The target is an L,D-TPase catalytic domain-containing protein from Verrucomicrobiota.

Target sequence: MQAPSTTLLAPLLAIGLSAATALPAQDVPLLSRIFGNASFSSSSSLTTKEKRVEINLTTQQLKAYQGRRLVMQTKISSGKNRGTPTGSFRAGPYKNKEHYSSLYDNAPMPWSIQVTGHIFIHGYSIVPEFPASHGCIRVPISGRNPAKRLFEWLDVGTPIKIAY

Starting nanobody, numbered sequentially along the chain: QVQLQESGGGLEQPGGSLRLSCATSGVISSLNTIGWYRQAPGKQRELVATFNILEYTNYADFVEGRFTISRDNAKNTVYLQMNGLRPEDTAVYYCHAWKPVPGGGKFLDYWGQGTQVTVSS

Here is the predicted structure of the unmutated complex.
Amino acid sequence: MQAPSTTLLAPLLAIGLSAATALPAQDVPLLSRIFGNASFSSSSSLTTKEKRVEINLTTQQLKAYQGRRLVMQTKISSGKNRGTPTGSFRAGPYKNKEHYSSLYDNAPMPWSIQVTGHIFIHGYSIVPEFPASHGCIRVPISGRNPAKRLFEWLDVGTPIKIAY
Amino acid sequence: QVQLQESGGGLEQPGGSLRLSCATSGVISSLNTIGWYRQAPGKQRELVATFNILEYTNYADFVEGRFTISRDNAKNTVYLQMNGLRPEDTAVYYCHAWKPVPGGGKFLDYWGQGTQVTVSS
Repeated sequence: MQAPSTTLLAPLLAIGLSAATALPAQDVPLLSRIFGNASFSSSSSLTTKEKRVEINLTTQQLKAYQGRRLVMQTKISSGKNRGTPTGSFRAGPYKNKEHYSSLYDNAPMPWSIQVTGHIFIHGYSIVPEFPASHGCIRVPISGRNPAKRLFEWLDVGTPIKIAY
Repeated sequence: QVQLQESGGGLEQPGGSLRLSCATSGVISSLNTIGWYRQAPGKQRELVATFNILEYTNYADFVEGRFTISRDNAKNTVYLQMNGLRPEDTAVYYCHAWKPVPGGGKFLDYWGQGTQVTVSS
């Protein structure tokens, strides 16, 4: 069932409906793009345009995109010994400002976004730009608090690609 | 509280297939995530595939295309269909589940005892 492009109906999104671009009647719409995809979007597009997150384990960087726009980029620290899985994931279903690790002495994991299983993206106070965790993806809470910024921007279901 | 019992492991030749099963004592649809990890001797346990409460499946990159996770909620069982087996797939395969703790913020881990998969070289 993970078929990407293919077929599934997963709400339509997948159905070669990709239908049309300009399908109709939405709010922003017309006016700006002036034209909206508004209508077209009322459903699928209703909310946020194509968010995605890309995590590069080689460079230890996370990039968040919306459409073709880079919304933010931050350093990270991932799992040592290749402990962070690679692949294509979707954020969630767990997303919580305050999470405590059941595996590591109830350690706090602020701004937690589940990637898969027990692997999370979360805030951390010390983020070297090399793999140092047990698998989770640590994002700084210092400075402009990129962990919080990512958390507030990202929706459950946002695609997350993790690769070297 | 949640008990997980794997079965279906065994010896197989390269290119062969196996189907693993994980029977659970809990209701699968109430778990946040259930899935499969594997551990080869001397290696760190690594994620293989998961299925979550939103019905998303996730696969580690090394699996891509060869394995399929599925479930039968009525039987409280999760499956891993493994095709195209390779010697490097040799490992103990563990079923794992996360169950949310009421009140939020935490999950409880549950692990099965594991089932051995061996792919000859």

All structures and changes in binding described here are computed predictions, and none has been checked by experiment.

## Mutant 1: N58S

Problem: The starting nanobody has no reliable pose on the target, so its CDR2 residue Asn58 has no contacts to read. What does N58S do?

Solution: The predicted effect is positive, and this mutant becomes the parent sequence. A defined pose appears, with Ser58 against target Phe89. The shorter side chain may fit more easily beside that ring.

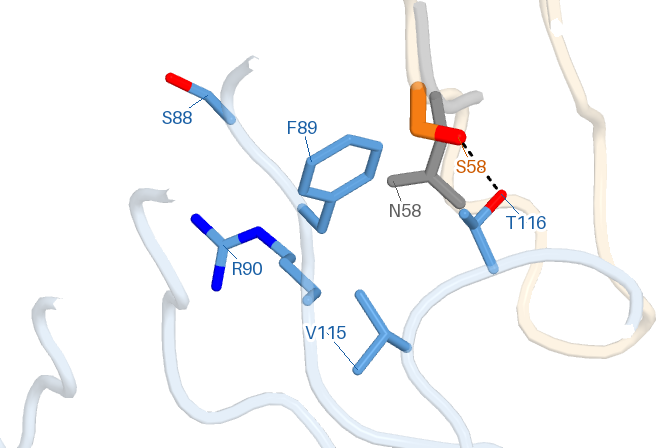
N58S, with the old side chain in gray, the new one in orange and target residues, including Ser88, Phe89 and Thr116, in blue. Dashes in these pictures mark polar contacts in a single prediction; only those that persist from model to model count as bonds in the text.

## Mutant 2: Y56S/S58Q

Problem: In CDR2, Tyr56 lies against target Arg90 and Gly157, and Ser58 against Phe89. How does Y56S/S58Q fare?

Solution: It is predicted to bind far worse, and the pose becomes uncertain. Lost aromatic packing or crowding by glutamine could be responsible, but this mutant cannot separate them.

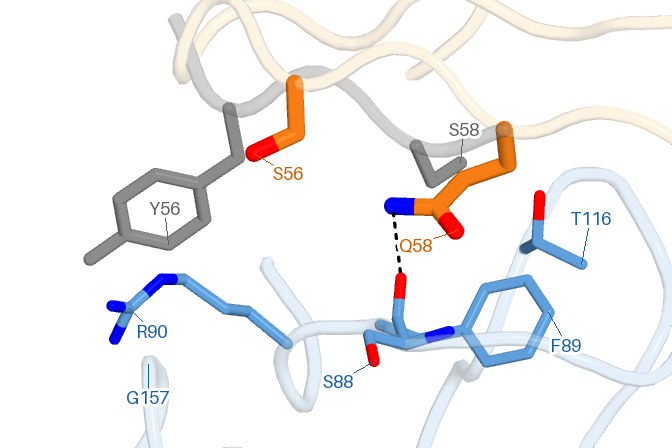
Y56S/S58Q beside target Phe89, Arg90 and Gly157.

## Mutant 3: I53G

Problem: Ile53 in CDR2 rests on target Pro93. What follows when I53G removes its side chain?

Solution: The predicted effect is neutral, and the parent sequence keeps Ile53. Gly53 only grazes Pro93, and binder Asn32, Asn52 and Leu54 lose their packing there. A new hydrogen bond from Asn52 to the backbone of target Val115 may compensate.

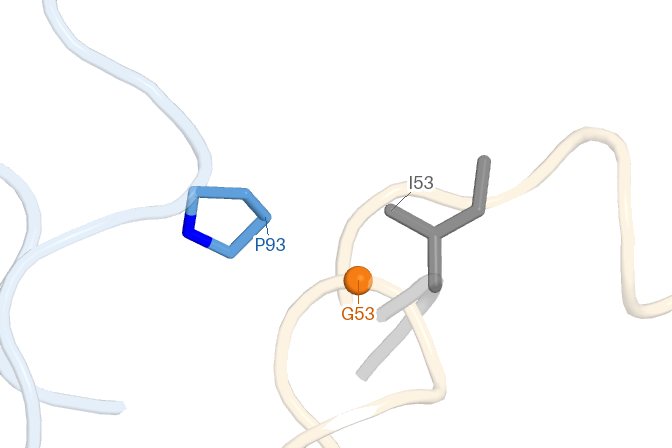
I53G near target Pro93, with the old binder laid onto the new pose.

## Mutant 4: S58T

Problem: Binder Ser58 sits against target Phe89. Does it matter that S58T adds a methyl group while keeping the hydroxyl?

Solution: It does, as the mutant is predicted to bind worse. No dependable pose remains, which suggests there is little room here for a branched side chain.

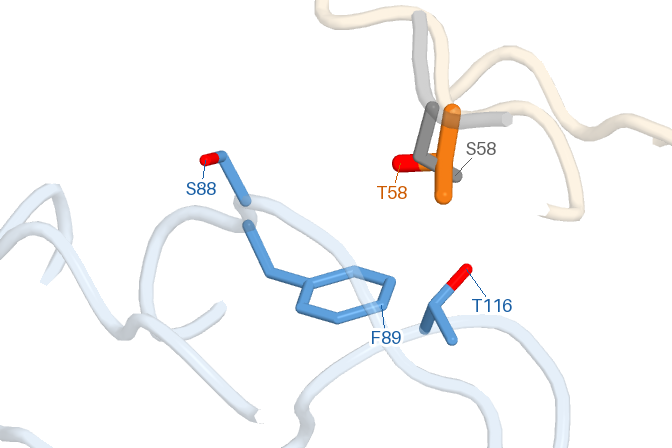
S58T with target Ser88, Phe89 and Thr116.

## Mutant 5: N52V/F107Y

Problem: Asn52 in CDR2 contacts target Pro93, while Phe107 in CDR3 meets target Tyr94 and His99. What should we expect from N52V/F107Y?

Solution: The predicted effect is strongly negative, leaving no trustworthy pose. A polar amide gives way to a branched hydrocarbon and a ring gains a hydroxyl, but this pair alone cannot tell us which matters.

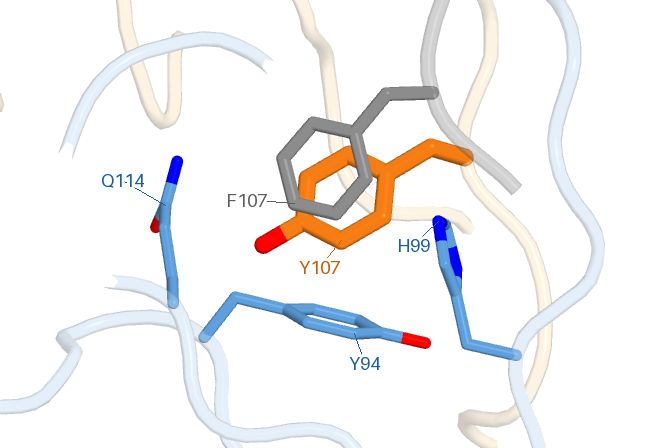
The F107Y substitution near target Tyr94, His99 and Gln114.

## Mutant 6: S58F/K106G

Problem: Binder Ser58 touches target Phe89, and Lys106 in CDR3 brushes target Tyr94, His99, Tyr100 and Asn106. Which way does S58F/K106G go?

Solution: It is predicted to bind far worse and has no settled pose. Crowding at position 58 would agree with the threonine result, although glycine could also loosen CDR3.

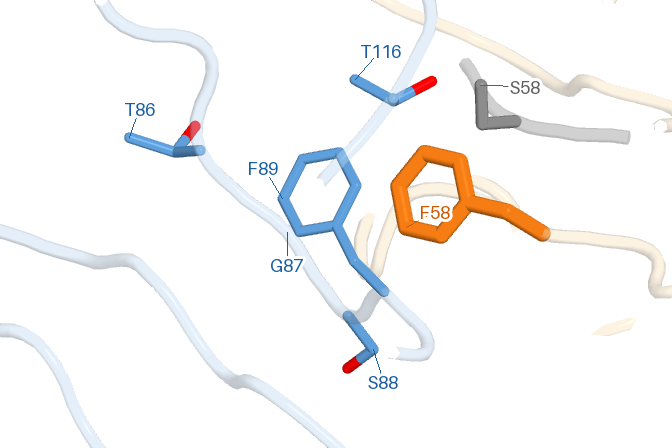
The S58F substitution near target Thr86, Phe89 and Thr116.

## Mutant 7: T50Q

Problem: Thr50 in CDR2 forms a hydrogen bond with target Thr116. What happens with the longer polar side chain of T50Q?

Solution: The predicted effect is large and negative, and the nanobody can no longer be placed reliably. Glutamine can form hydrogen bonds, but it probably reaches too far to make this one.

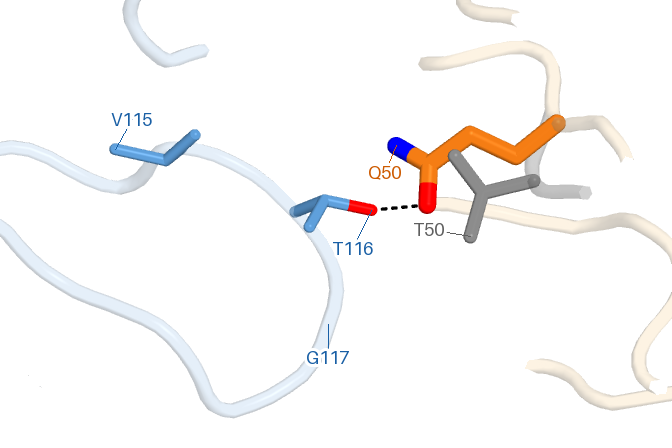
T50Q beside target Val115, Thr116 and Gly117.

## Mutant 8: T50S

Problem: T50S keeps the binder hydroxyl that faces target Thr116 and removes a methyl group. How does it compare with the parent sequence?

Solution: It is predicted to bind worse, again without a clear pose, so Thr50 stays. Threonine's methyl group may help hold the hydroxyl in position for bonding.

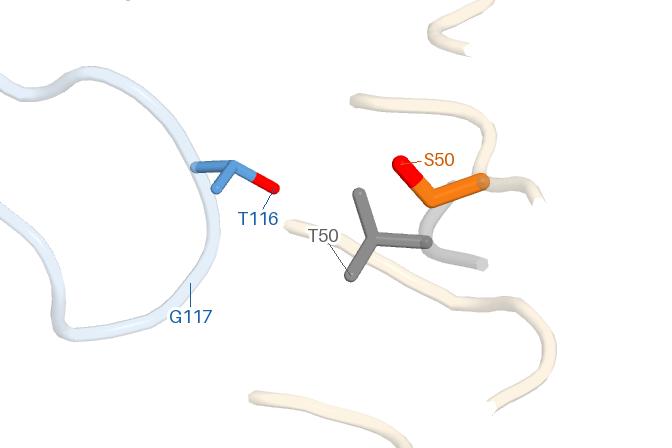
T50S beside target Thr116 and Gly117.

## Mutant 9: F107Y

Problem: Binder Phe107 leans on target Tyr94 and His99. What does F107Y do by itself?

Solution: This mutant is predicted to bind better and becomes the parent sequence. Tyr107 lies against target His99 and Ser101, while binder Thr33, His96 and Trp98 gain contacts with target Gly117, His118 and Tyr94, respectively. The hydroxyl may move the ring toward more polar surroundings and let its neighbors settle. This also points to N52V as the likely liability in mutant 5.

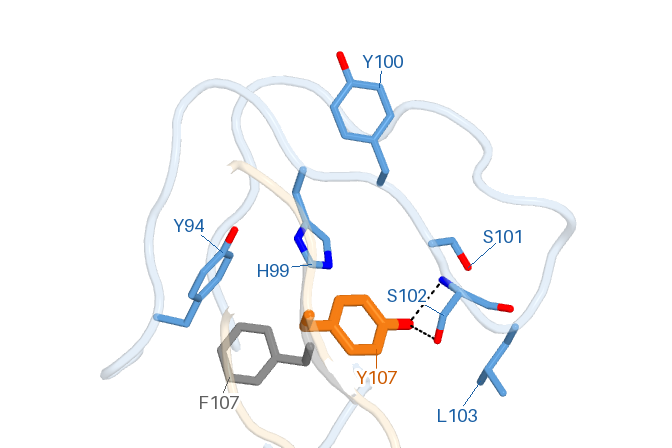
F107Y among target Tyr94, His99 and Ser101.

## Mutant 10: G105A/Y107D

Problem: In CDR3, the Gly105 backbone hydrogen-bonds to target His99 and to the backbone of Tyr100, and Tyr107 contacts target His99 and Ser101. What comes of G105A/Y107D?

Solution: The predicted effect is strongly positive, and both substitutions enter the parent sequence. Ala105 keeps the backbone bond to Tyr100 and also packs against it, while Asp107 merely skims target Leu13. The pose shifts, bringing framework Leu47 onto target Phe89. Removing the ring may let the whole nanobody seat better, though either substitution could contribute.

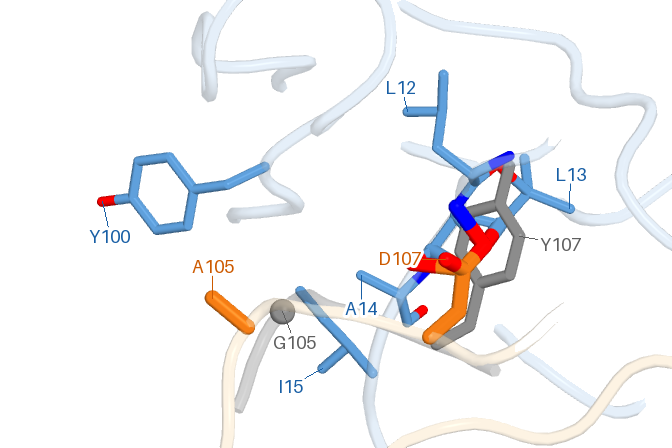
G105A/Y107D near target Leu13 and Tyr100, with the old binder laid onto the new pose.

## Mutant 11: D107F

Problem: Binder Asp107 makes only glancing contact with target Leu13. What if D107F restores the original ring while Ala105 stays?

Solution: The mutant is predicted to bind far worse. Phe107 packs against target Tyr94, His99 and Phe120, but the pose moves: binder Tyr37 and His96 lose their packing with target His118, and binder Leu47 leaves target Pro85. The ring's local gains seem to cost more valuable contacts elsewhere.

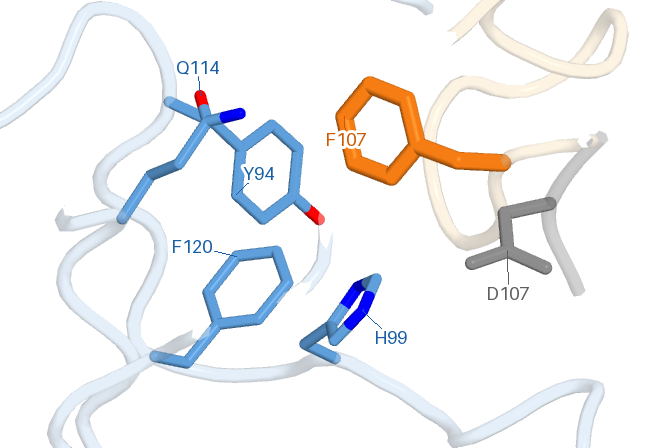
D107F near target Tyr94, His99 and Phe120, with the old binder laid onto the new pose.

## Mutant 12: H96Q/A105Y

Problem: In CDR3, His96 both packs and hydrogen-bonds with target His118, and Ala105 holds target Tyr100 through packing and a backbone bond. Where does H96Q/A105Y lead?

Solution: Predicted binding is about the same, and the parent sequence stands. In a shifted pose, Gln96 hardly reaches His118. Tyr105 contacts target Asn96, Glu98 and Tyr100, keeps the backbone bond, and bonds through its backbone to target His99. Gains at one position may offset losses at the other.

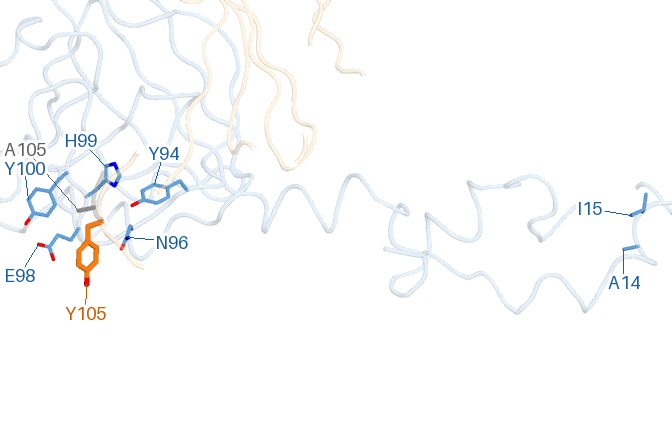
The A105Y substitution with target Asn96, Glu98, His99 and Tyr100.

## Mutant 13: D107W

Problem: Binder Asp107 still lies just within reach of target Leu13. What is the effect of D107W?

Solution: The predicted effect is strongly negative. Trp107 meets target Tyr94 and Gln114, but as the nanobody shifts, its Thr33, Leu47 and Trp98 lose their packing with target Gly117, Phe89 and Tyr94, respectively. As with phenylalanine, a hydrophobic ring here appears to compete with the rest of the interface.

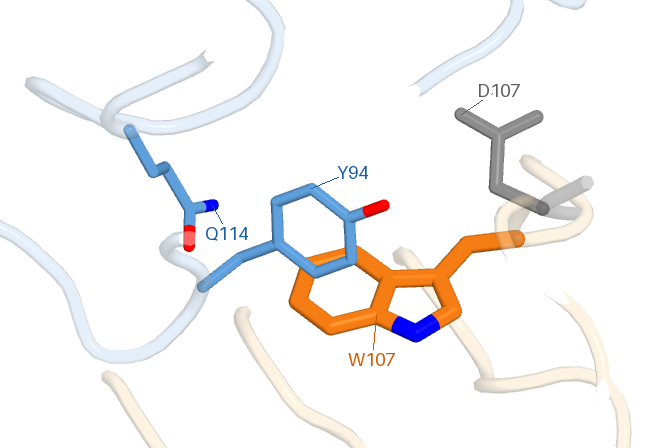
D107W near target Tyr94 and Gln114, with the old binder laid onto the new pose.

## Mutant 14: K106L

Problem: Binder Lys106 now lightly touches target Leu13, Ala14, Ile15, Tyr100 and Asn106. How does the hydrophobic substitution K106L fare?

Solution: It is predicted to bind far worse. Leu106 only grazes target Tyr100 and Ser102. In the altered pose, binder Ser58 and Tyr59 gain hydrogen bonds to the backbone of target Ser88, but binder Asp61 lets go of target Thr86, and binder Tyr37 of target His118. Lysine's own faint contacts do not explain so large an effect, and the cost may lie in the shift.

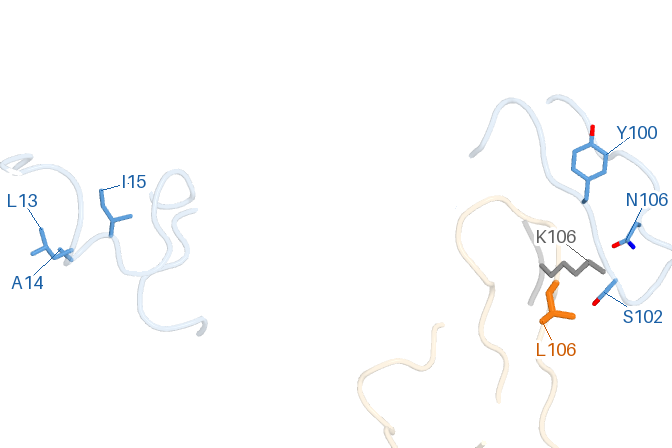
K106L near target Leu13, Tyr100 and Ser102, with the old binder laid onto the new pose.

## Mutant 15: P100H

Problem: Pro100 in CDR3 makes no consistent contact with the target. What does P100H change?

Solution: The predicted effect is large and negative. His100 reaches target Tyr94, but the pose changes and binder Asn32 loses its hydrogen bond to target Gln114. Proline's rigid backbone probably helps shape the loop.

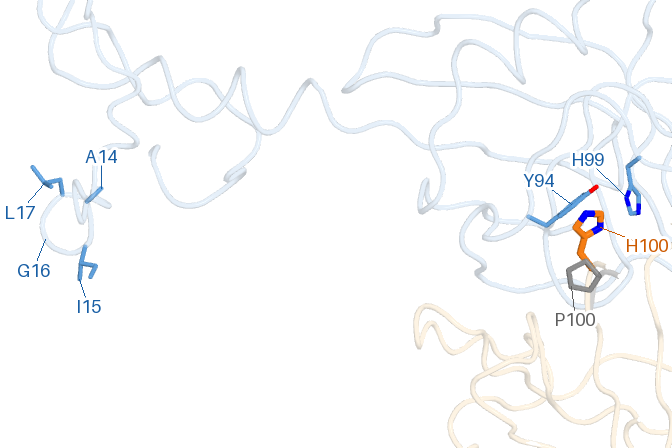
P100H near target Ile15, Tyr94 and His99.

## Mutant 16: N32Q

Problem: Asn32 in CDR1 rests against target Pro93 and hydrogen-bonds to Gln114. What happens when N32Q lengthens it by one carbon?

Solution: The mutant is predicted to bind far worse. Gln32 still contacts Pro93, but the hydrogen bond disappears and the pose shifts. The amide apparently needs asparagine's shorter reach.

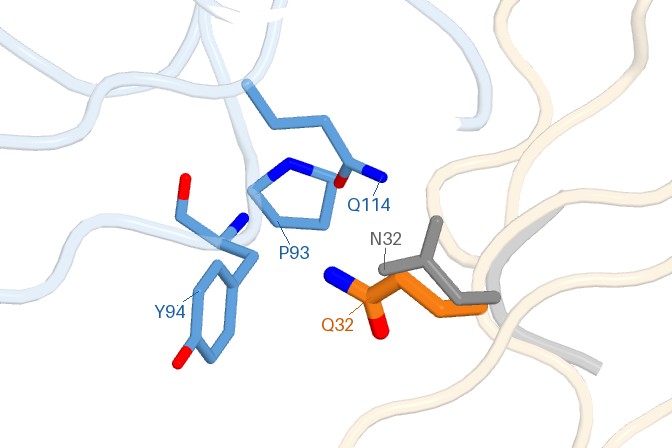
N32Q beside target Pro93, Tyr94 and Gln114.

## What the target wants

The best design is mutant 10, which carries N58S/G105A/F107D relative to the start. It is predicted to bind far better than the starting nanobody, with a confidently modelled interface.

Final sequence: QVQLQESGGGLEQPGGSLRLSCATSGVISSLNTIGWYRQAPGKQRELVATFNILEYTSYADFVEGRFTISRDNAKNTVYLQMNGLRPEDTAVYYCHAWKPVPGGAKDLDYWGQGTQVTVSS

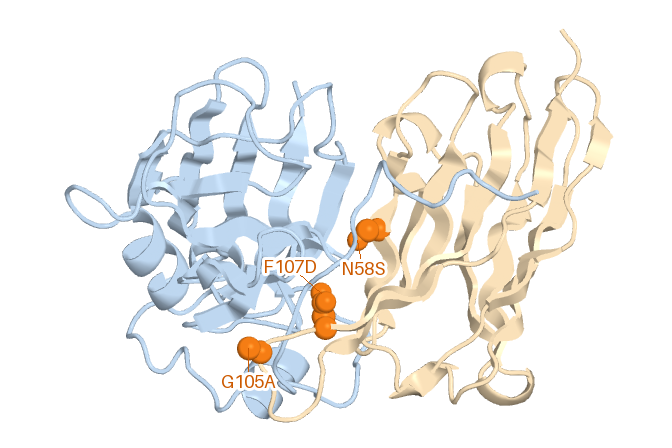
The whole final complex, with the target in pale blue, the binder in pale orange and the side chains that differ from the start as orange spheres.

The predictions favor a broad interface that includes the nanobody's framework. Binder Tyr37, His96, Trp98 and Trp111 gather their rings around target His118, while binder Asn32, Asn52, Ile53 and Leu54 cover target Pro93. Binder Leu47 and Ser58 meet target Phe89, binder Tyr56 lies against target Arg90, and binder Asp61 holds target Thr86 and forms a salt bridge with Lys161. The framework's role rests on the modelled contacts, since no mutant substitutes those residues.

Within this surface, the predictions favor short polar side chains of just the needed size: Asn32 for target Gln114, Thr50 for target Thr116 and Ser58 beside target Phe89. Even close chemical relatives do worse. In CDR3, they favor keeping Pro100 and Lys106, pairing the backbone at 105 with target Tyr100, and placing a small, charged aspartate at 107. Position 53 tolerates glycine, and 105 has room for tyrosine, at least alongside H96Q.

The things to avoid are extra bulk at 58, a change of size at 32 or 50, hydrophobic rings at 107 and, probably, valine at 52. Against this target, a new local contact can lower predicted binding when it comes at the expense of the wider interface.